Q: The target is an antibiotic biosynthesis monooxygenase from Gammaproteobacteria: MLGIVAVLQAQAGKGDALAAEMNKIAAEVRKEEGNHAYNVHQSLDDKDVVMIYEQYTDQAALEAHRENMKGLGGGLKDLLAGRPDVKLFQLAQ

The starting binder is a nanobody: QVQLQESGGGLVQAGGSLRLSCAASGTIDRKNIMGWYRQAPGKEREFVATIFGSGFTNYADSVKGRFTISRDNAKNTVYLQMNSLKPEDTAVYYCAVIHYATILLGGDDDYWGQGTQVTVSS

The two are predicted to dock like this:
């Protein structure tokens, strides 16, 4: 089980729009057979900071997700202030 | 910008072994998936083995127990030891460096080698 934490910085004042766009993406990602979580969070300290928690069965599921994102992720660059900080984790059991 | 060069492919009899190498030039962020992928004629490219900066590895079920991925961070080189080769392993093998951000953005921030042919005869 692969876990993912992604932290996204929105352009100033665009945090609500970013969270809304990420929730639209989440609905599509949850249709993936290998996706077990895609949860969108806004920072309680700064609405322009968004965090996504994701879970995938294995590396093959992650590859399928990356292919699906080619059709979904195109609108994010106009909302983001920089490259997302993405960290990958292996379930520790 | 990263450039990748595979080596070590060739023709081998079933049951034999090969060791693939992939040398990377340029600067590689530690937030990358490094790995081997393969494409047989008329098939889509499939993941074979991946290795993370921590040393964690993942393998496709079809190669588990026969293939071993490793890396030498000082040389920016990743290896694939392929044992007990089968005709089904015949493919072009590609080295890849995949930035973590592509998981979220879906962009083409991946770096791929030109591939090395592995042919396993029965």
């Amino acid at each position: 089980m692969l876990g993912i934490v992604a932290v996204l910085q929105a352009q100033a004042g665009k945090g609500d729009a970013l969270a809304a766009e990420m929730n639209k993406i989440a609905a599509e990602v949850r249709k993936e057979e290998g996706n077990h979580a895609y949860n969108v969070h806004q920072s309680l300290d700064d609405k322009d900071v968004v965090m996504i928690y994701e879970q995938y069965t294995d590396q093959a599921a992650l590859e399928a997700h990356r292919e699906n994102m080619k059709g979904l992720g195109g609108g994010l660059k106009d909302l983001l202030a920089g490259r997302p900080d993405v960290k990958l984790f292996q379930l520790a059991q | 910008q990263v450039q990748l060069q595979e080596s070590g492919g060739g023709l081998v009899q079933a049951g034999g072994s090969l060791r693939l190498s992939c040398a990377a030039s340029g600067t590689i962020d530690r937030k990358n998936i490094m790995g081997w992928y393969r494409q047989a004629p008329g098939k889509e490219r499939e993941f074979v083995a991946t290795i993370f900066g921590s040393g964690f590895t993942n393998y496709a079920d079809s190669v588990k127990g026969r293939f071993t991925i490793s890396r030498d961070n000082a040389k920016n080189t990743v290896y694939l030891q392929m044992n007990s080769l089968k005709p089904e392993d015949t493919a072009v093998y590609y080295c890849a460096v995949i930035h973590y951000a592509t998981i979220l953005l879906g962009g083409d921030d991946d770096y791929w080698g030109q591939g090395t042919q592995v042919t396993v005869s029965s």

Where do they meet?

A: The modelled site spans target helices bearing Gln59, Glu63 and Arg66, strands bearing Ile4, Ala6, Val86 and Leu88, and a loop bearing Arg83 and Pro84. The nanobody contacts it mainly through its third binding loop, CDR3, along with CDR1, CDR2 and the framework. Numbering is sequential along each chain, not an antibody scheme. All structures and changes in binding here are computed, and none is confirmed by measurement.

Q: The starting design is our baseline. Its Gly106, in CDR3, grazes target Arg66, Met69 and Lys70. Would you expect valine in its place to destabilise the complex?

A: Yes, the complex is likely destabilised, so glycine stays. The design cannot be placed reliably on the target. Perhaps a branched side chain crowds the loop or restricts a bend that glycine allows.

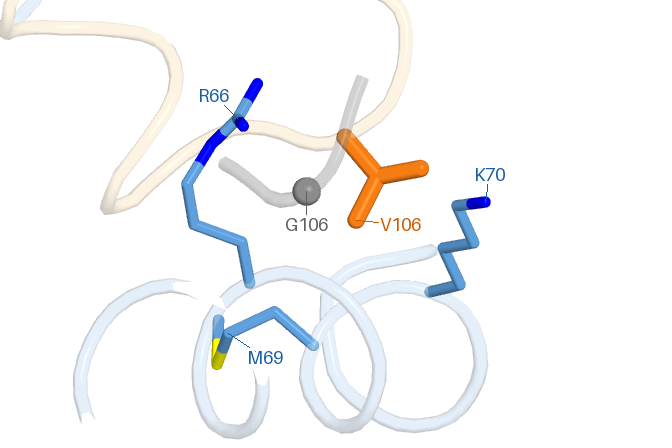
Valine in place of Gly106 near target Arg66, Met69 and Lys70, with the old residue gray, the new one orange and the target's residues blue. Each close-up shows one of several predicted models, with close polar atoms joined by dashes; the discussion ignores those that don't recur across predictions.

Q: Binder Asp110, also in CDR3, forms a salt bridge with target Arg66. Good or bad for binding: leucine in its place?

A: Very bad, by prediction, and the baseline stands. No dependable bound arrangement emerges. Leucine cannot pair with arginine's positive charge, which probably accounts for the loss.

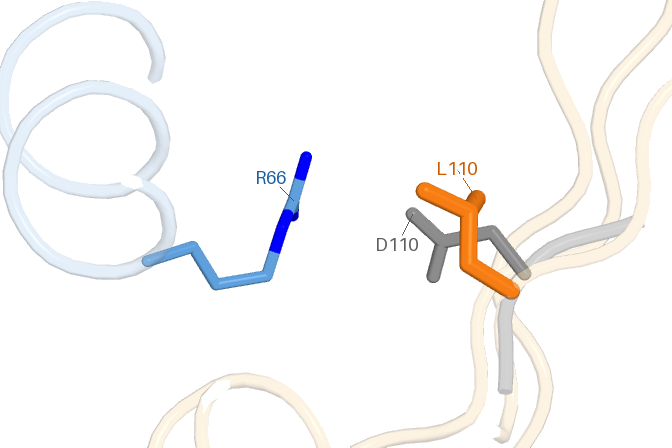
Leucine in place of Asp110, with target Arg66.

Q: CDR3's Tyr100 rests against target Val86 and Leu88. Predict the outcome of arginine in its place on complex formation.

A: It is predicted to leave complex formation about the same, and tyrosine is kept. Arginine lies against the same residues, presumably using its long hydrocarbon stem. Elsewhere, binder Ile33 leaves target Leu88, and binder Thr50 loses its hydrogen bond to target Gln59, with no evident net cost.

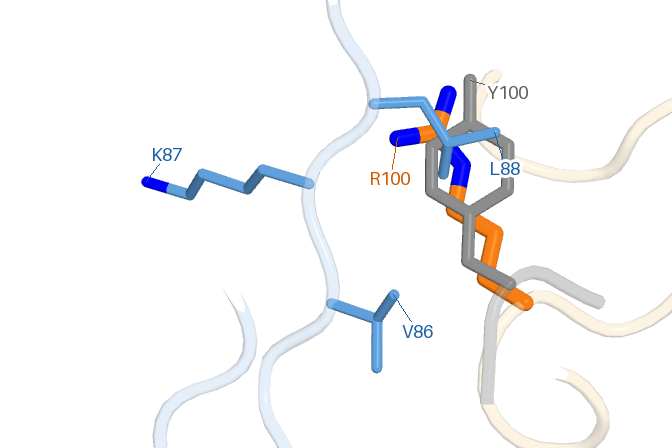
Arginine in place of Tyr100, with target Val86, Lys87 and Leu88.

Q: CDR3's Ile103 nestles among target Ile4, Leu62, Arg66 and Leu88, and its backbone hydrogen-bonds to target His65. Would you expect arginine here to destabilise the complex?

A: Yes, it is likely destabilised severely, so isoleucine stays. The new contacts are uncertain, but a long, charged side chain seems ill suited to this largely hydrophobic patch.

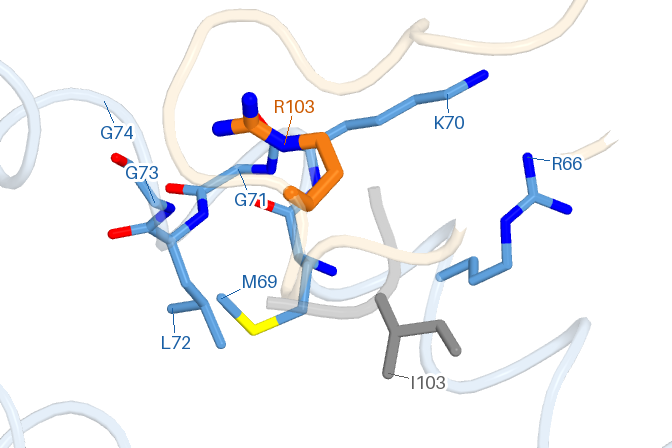
Arginine in place of Ile103, overlaid on the baseline's pose, with target residues including Arg66, Met69 and Lys70.

Q: Good or bad for binding: proline in place of that same Ile103?

A: Very bad, the prediction says, and it is dropped. The model gives no trustworthy placement. Proline is nonpolar, but it reaches less far, constrains the backbone and lacks an amide hydrogen. Both mutations suggest that this position needs the right shape as well as hydrophobicity.

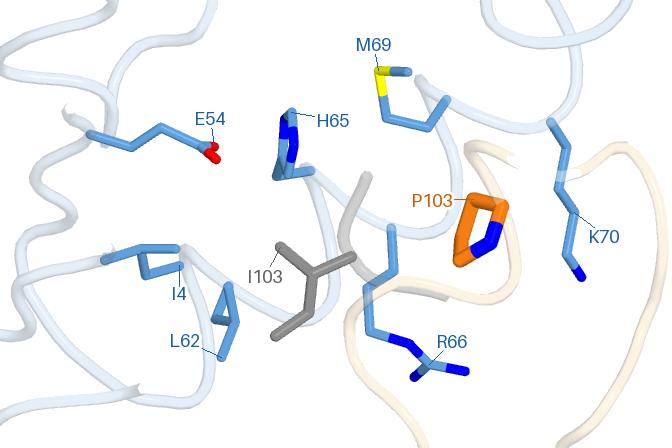
Proline in place of Ile103, overlaid on the baseline's pose, with target residues including Ile4, Leu62, His65 and Arg66.

Q: Return to binder Tyr100, on target Val86 and Leu88. Predict the outcome of glycine in its place.

A: Complex formation is predicted to be disfavoured, and the baseline is unchanged. How this design would sit is unclear. Removing the side chain probably sacrifices packing on the target strand and loosens the loop.

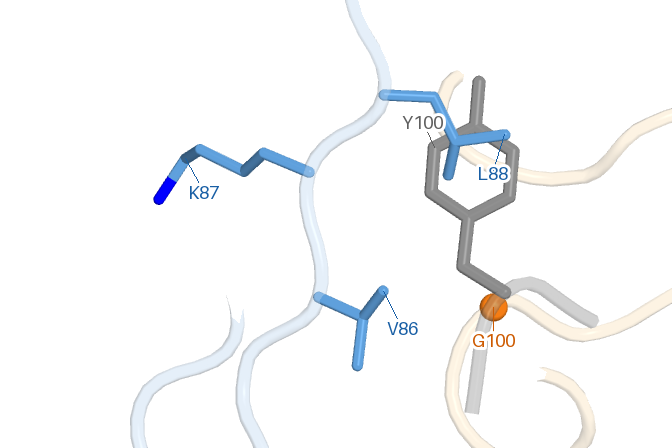
Glycine in place of Tyr100, with target Val86, Lys87 and Leu88.

Q: In CDR1, Lys31 makes a salt bridge with target Asp85. Would you expect arginine in its place to destabilise the complex?

A: Yes, the complex is likely destabilised, so lysine remains. Arginine keeps the charge but finds no lasting partner. Binder Ile33, Thr50 and Ile103 also lose interactions with target Leu88, Gln59 and Ile4, respectively. Its broader, flat tip may not suit the geometry that lysine satisfies.

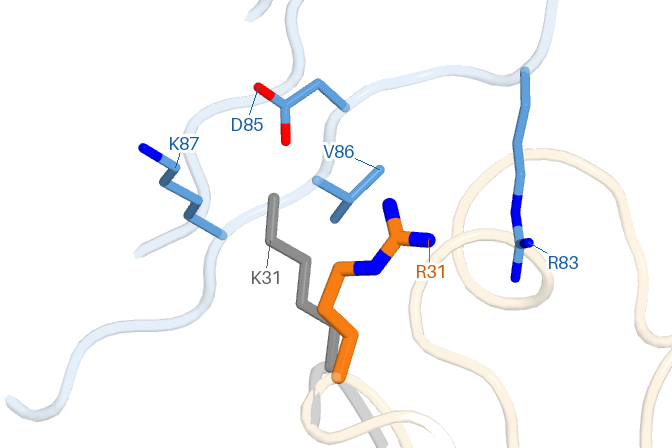
Arginine in place of Lys31, with target Arg83, Asp85, Val86 and Lys87.

Q: CDR2's Gly53 has no persistent contact, while CDR3's Leu104 lies against target Ala6, Leu8 and Pro84. Good or bad for binding: alanine in place of Gly53 together with glycine in place of Leu104?

A: Predicted to be very bad, and neither is kept. The bound structure is unresolved. Losing leucine's hydrophobic packing is a plausible cause, but the two mutations cannot be judged separately.

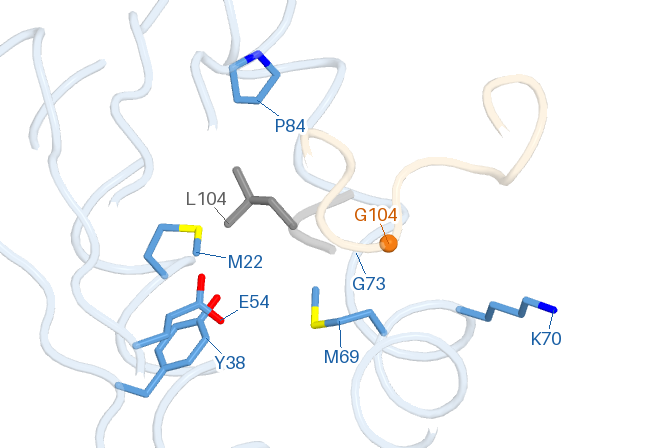
Glycine in place of Leu104, overlaid on the baseline's pose, with target residues including Tyr38, Met69 and Pro84.

Q: Predict the outcome of phenylalanine in place of binder Tyr100, the ring on target Val86 and Leu88.

A: Complex formation is predicted to be strongly disfavoured, so tyrosine stays. Only a hydroxyl is removed, yet no reliable placement emerges, and tyrosine's contacts do not explain why. Since arginine is tolerated, a long side chain with a polar tip may be what matters.

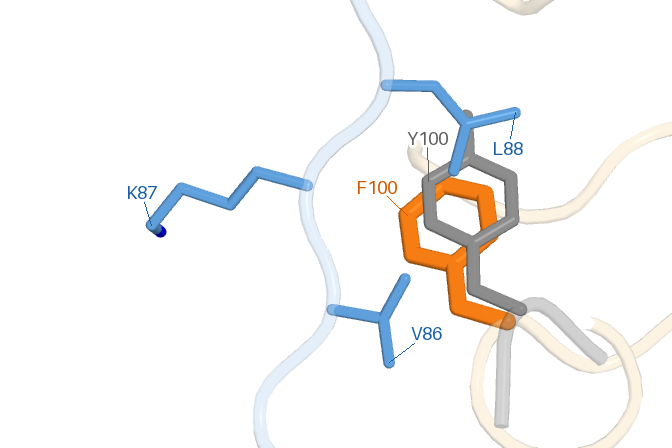
Phenylalanine in place of Tyr100, with target Val86, Lys87 and Leu88.

Q: CDR3's Thr102 hydrogen-bonds to target Arg66. Would you expect serine in its place to destabilise the complex?

A: No, the complex is likely stabilised, and this design becomes the baseline. Serine only brushes Arg66, and binder Ile103 loses its backbone hydrogen bond to target His65, so the contacts do not explain the gain. Shedding threonine's methyl group might let the loop settle more comfortably.

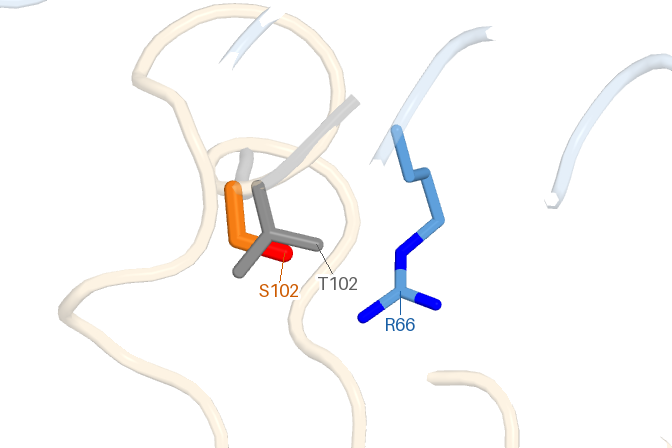
Serine in place of Thr102, with target Arg66.

Q: In this baseline, CDR3's Ala101 leans on target Arg83, and its Gly106 skims target Met69 and Lys70. Good or bad for binding: glycine in place of Ala101 with aspartate in place of Gly106?

A: Very bad, as computed, and both are discarded. The nanobody's position is uncertain. One mutation removes a small packing surface and the other adds bulk and charge, so either or both could be responsible.

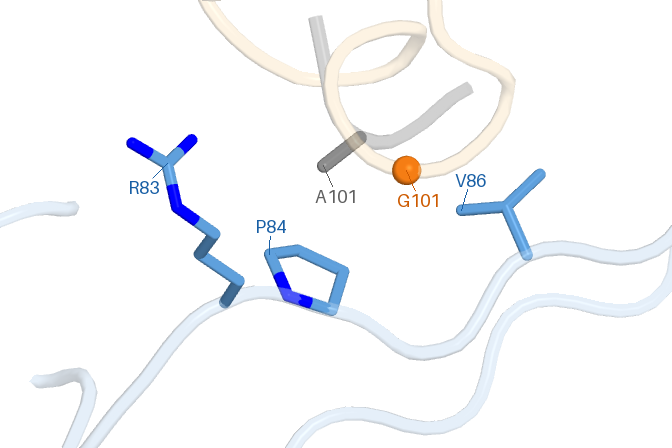
Glycine in place of Ala101, with target Arg83, Pro84 and Val86.

Q: With Ser102 in the binder, its Tyr100 still covers target Val86 and Leu88. Predict the outcome of glycine in place of Tyr100 now.

A: Complex formation is again predicted to be disfavoured, and the baseline holds. This time the design can be placed, with glycine making only faint contact with Val86. That supports the idea that lost packing contributes.

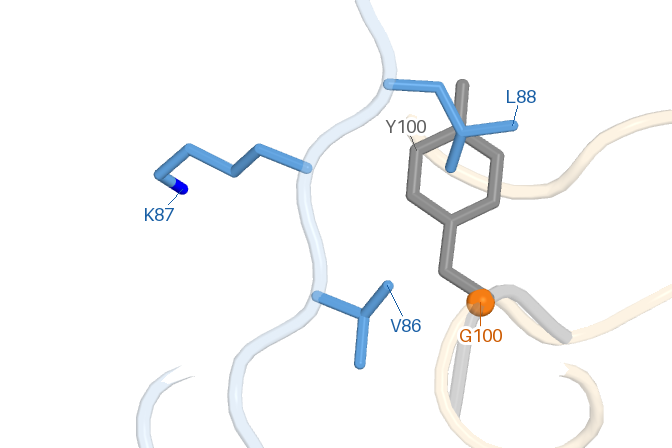
Glycine in place of Tyr100, beside target Val86, Lys87 and Leu88.

Q: CDR2's Asn58 touches target Gln59 and, in this baseline, hydrogen-bonds to it. Would you expect histidine in its place to destabilise the complex?

A: No, the complex is likely stabilised, and His58 joins Ser102 in the baseline. Histidine keeps both interactions with Gln59, reaches target Leu2 and hydrogen-bonds to target Gln90. Binder Leu104 gains contact with target Leu76, while binder Thr50 loses its hydrogen bond to Gln59. A ring that can both pack and hydrogen-bond seems to suit the two glutamines.

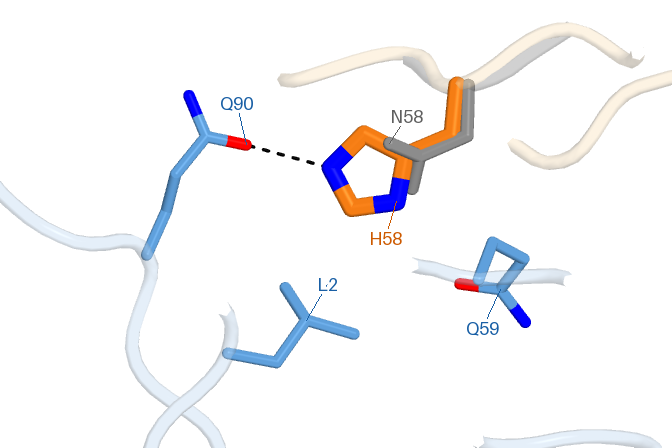
Histidine in place of Asn58, with target Leu2, Gln59 and Gln90.

Q: Binder Gly106 now lightly contacts target Arg66, Met69 and Lys70. Good or bad for binding: aspartate in its place, on its own?

A: Very bad, by prediction, so glycine is retained. Despite the positive charges near that spot, aspartate holds no stable contact. Binder Asp108 loses a salt bridge with target Lys77, and binder Ile33 leaves target Leu88, although a like-charge approach between binder Arg45 and target Lys70 also disappears. Taken with valine's result, this suggests the loop depends on glycine's smallness or flexibility.

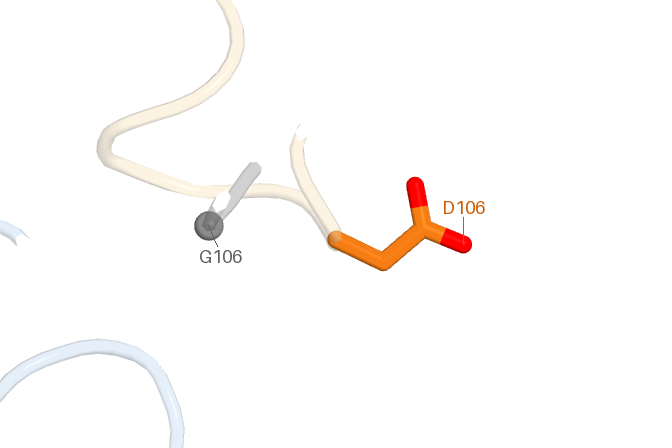
Aspartate in place of Gly106, with the old binder overlaid on the new pose and no target residue near enough to draw.

Q: CDR2's Phe52 sits on target Leu88, and CDR3's Leu104 now meets target Leu8, Leu76 and Pro84. Predict the outcome of tyrosine in place of Phe52 with isoleucine in place of Leu104.

A: Complex formation is predicted to be favoured, and both enter the baseline. Tyrosine keeps Leu88 and adds packing and a hydrogen bond with target Gln59, while isoleucine lies against target Ala6 and Pro84. Binder Ile33 leaves Leu88, and binder His58 gives up target Leu2 and its hydrogen bond to Gln59. The new hydroxyl, the reshaped hydrophobic contact or both may help, but neither mutation is seen alone.

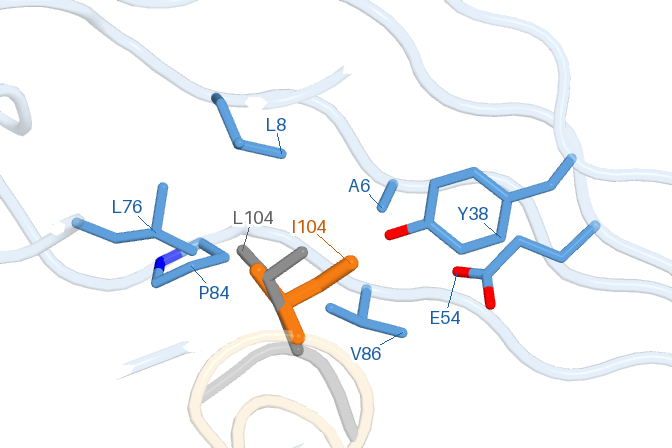
Isoleucine in place of Leu104, with target residues including Ala6, Leu8, Leu76 and Pro84.

Q: Binder Tyr52 thus spans target Gln59 and Leu88. Would you expect glutamine in its place to destabilise the complex?

A: Yes, the complex is likely destabilised, and tyrosine stays. Glutamine loses Gln59 and scarcely reaches Leu88. Binder Phe47 and Ile103 also lose packing with target Glu63 and Leu88, respectively. A flexible polar side chain apparently cannot replace the ring's broad surface.

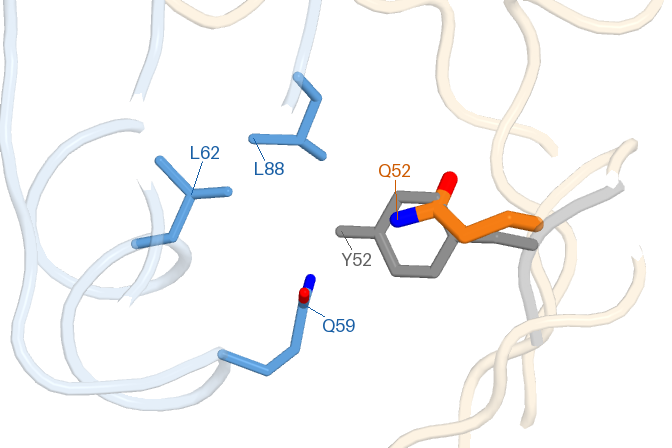
Glutamine in place of Tyr52, with target Gln59, Leu62 and Leu88.

Q: Which design comes out best overall?

A: The one carrying Tyr52, His58, Ser102 and Ile104, which is predicted to bind far better than the start: QVQLQESGGGLVQAGGSLRLSCAASGTIDRKNIMGWYRQAPGKEREFVATIYGSGFTHYADSVKGRFTISRDNAKNTVYLQMNSLKPEDTAVYYCAVIHYASIILGGDDDYWGQGTQVTVSS

Its interface is modelled with confidence. Here binder Ser102 does hydrogen-bond to target Arg66, and the backbone bond from binder Ile103 to target His65 is present again.

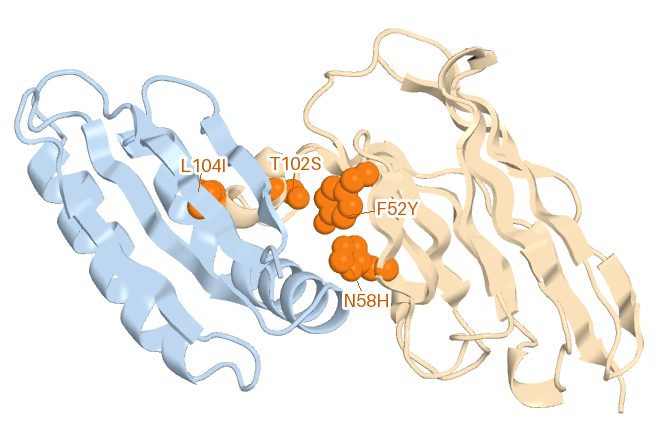
The whole final complex, with the target pale blue, the binder pale orange and side chains that differ from the start as orange spheres.

Q: What does this target want from a binder?

A: The predictions favour a hydrophobic CDR3 core, with Ile103 against target Ile4, Leu62 and Leu88, and Ile104 and Leu105 around target Pro84. Charge pairs surround it: binder Lys31, Asp108, Asp109 and Asp110 meet target Asp85, Lys77, Arg83 and Arg66, respectively, though only the first and last pairs are probed directly.

They also favour rings with polar groups: binder Tyr52 and His58 by target Gln59 and Gln90, and framework Tyr37 on target Glu63. Binder position 100 appears to need a long side chain with a polar end, and serine is preferred to threonine at 102.

They argue against arginine or proline at binder position 103, added side chains at 106, and losing the acid at 110 or the ring at 52. Even conservative mutations, such as arginine at 31 or phenylalanine at 100, can weaken predicted binding.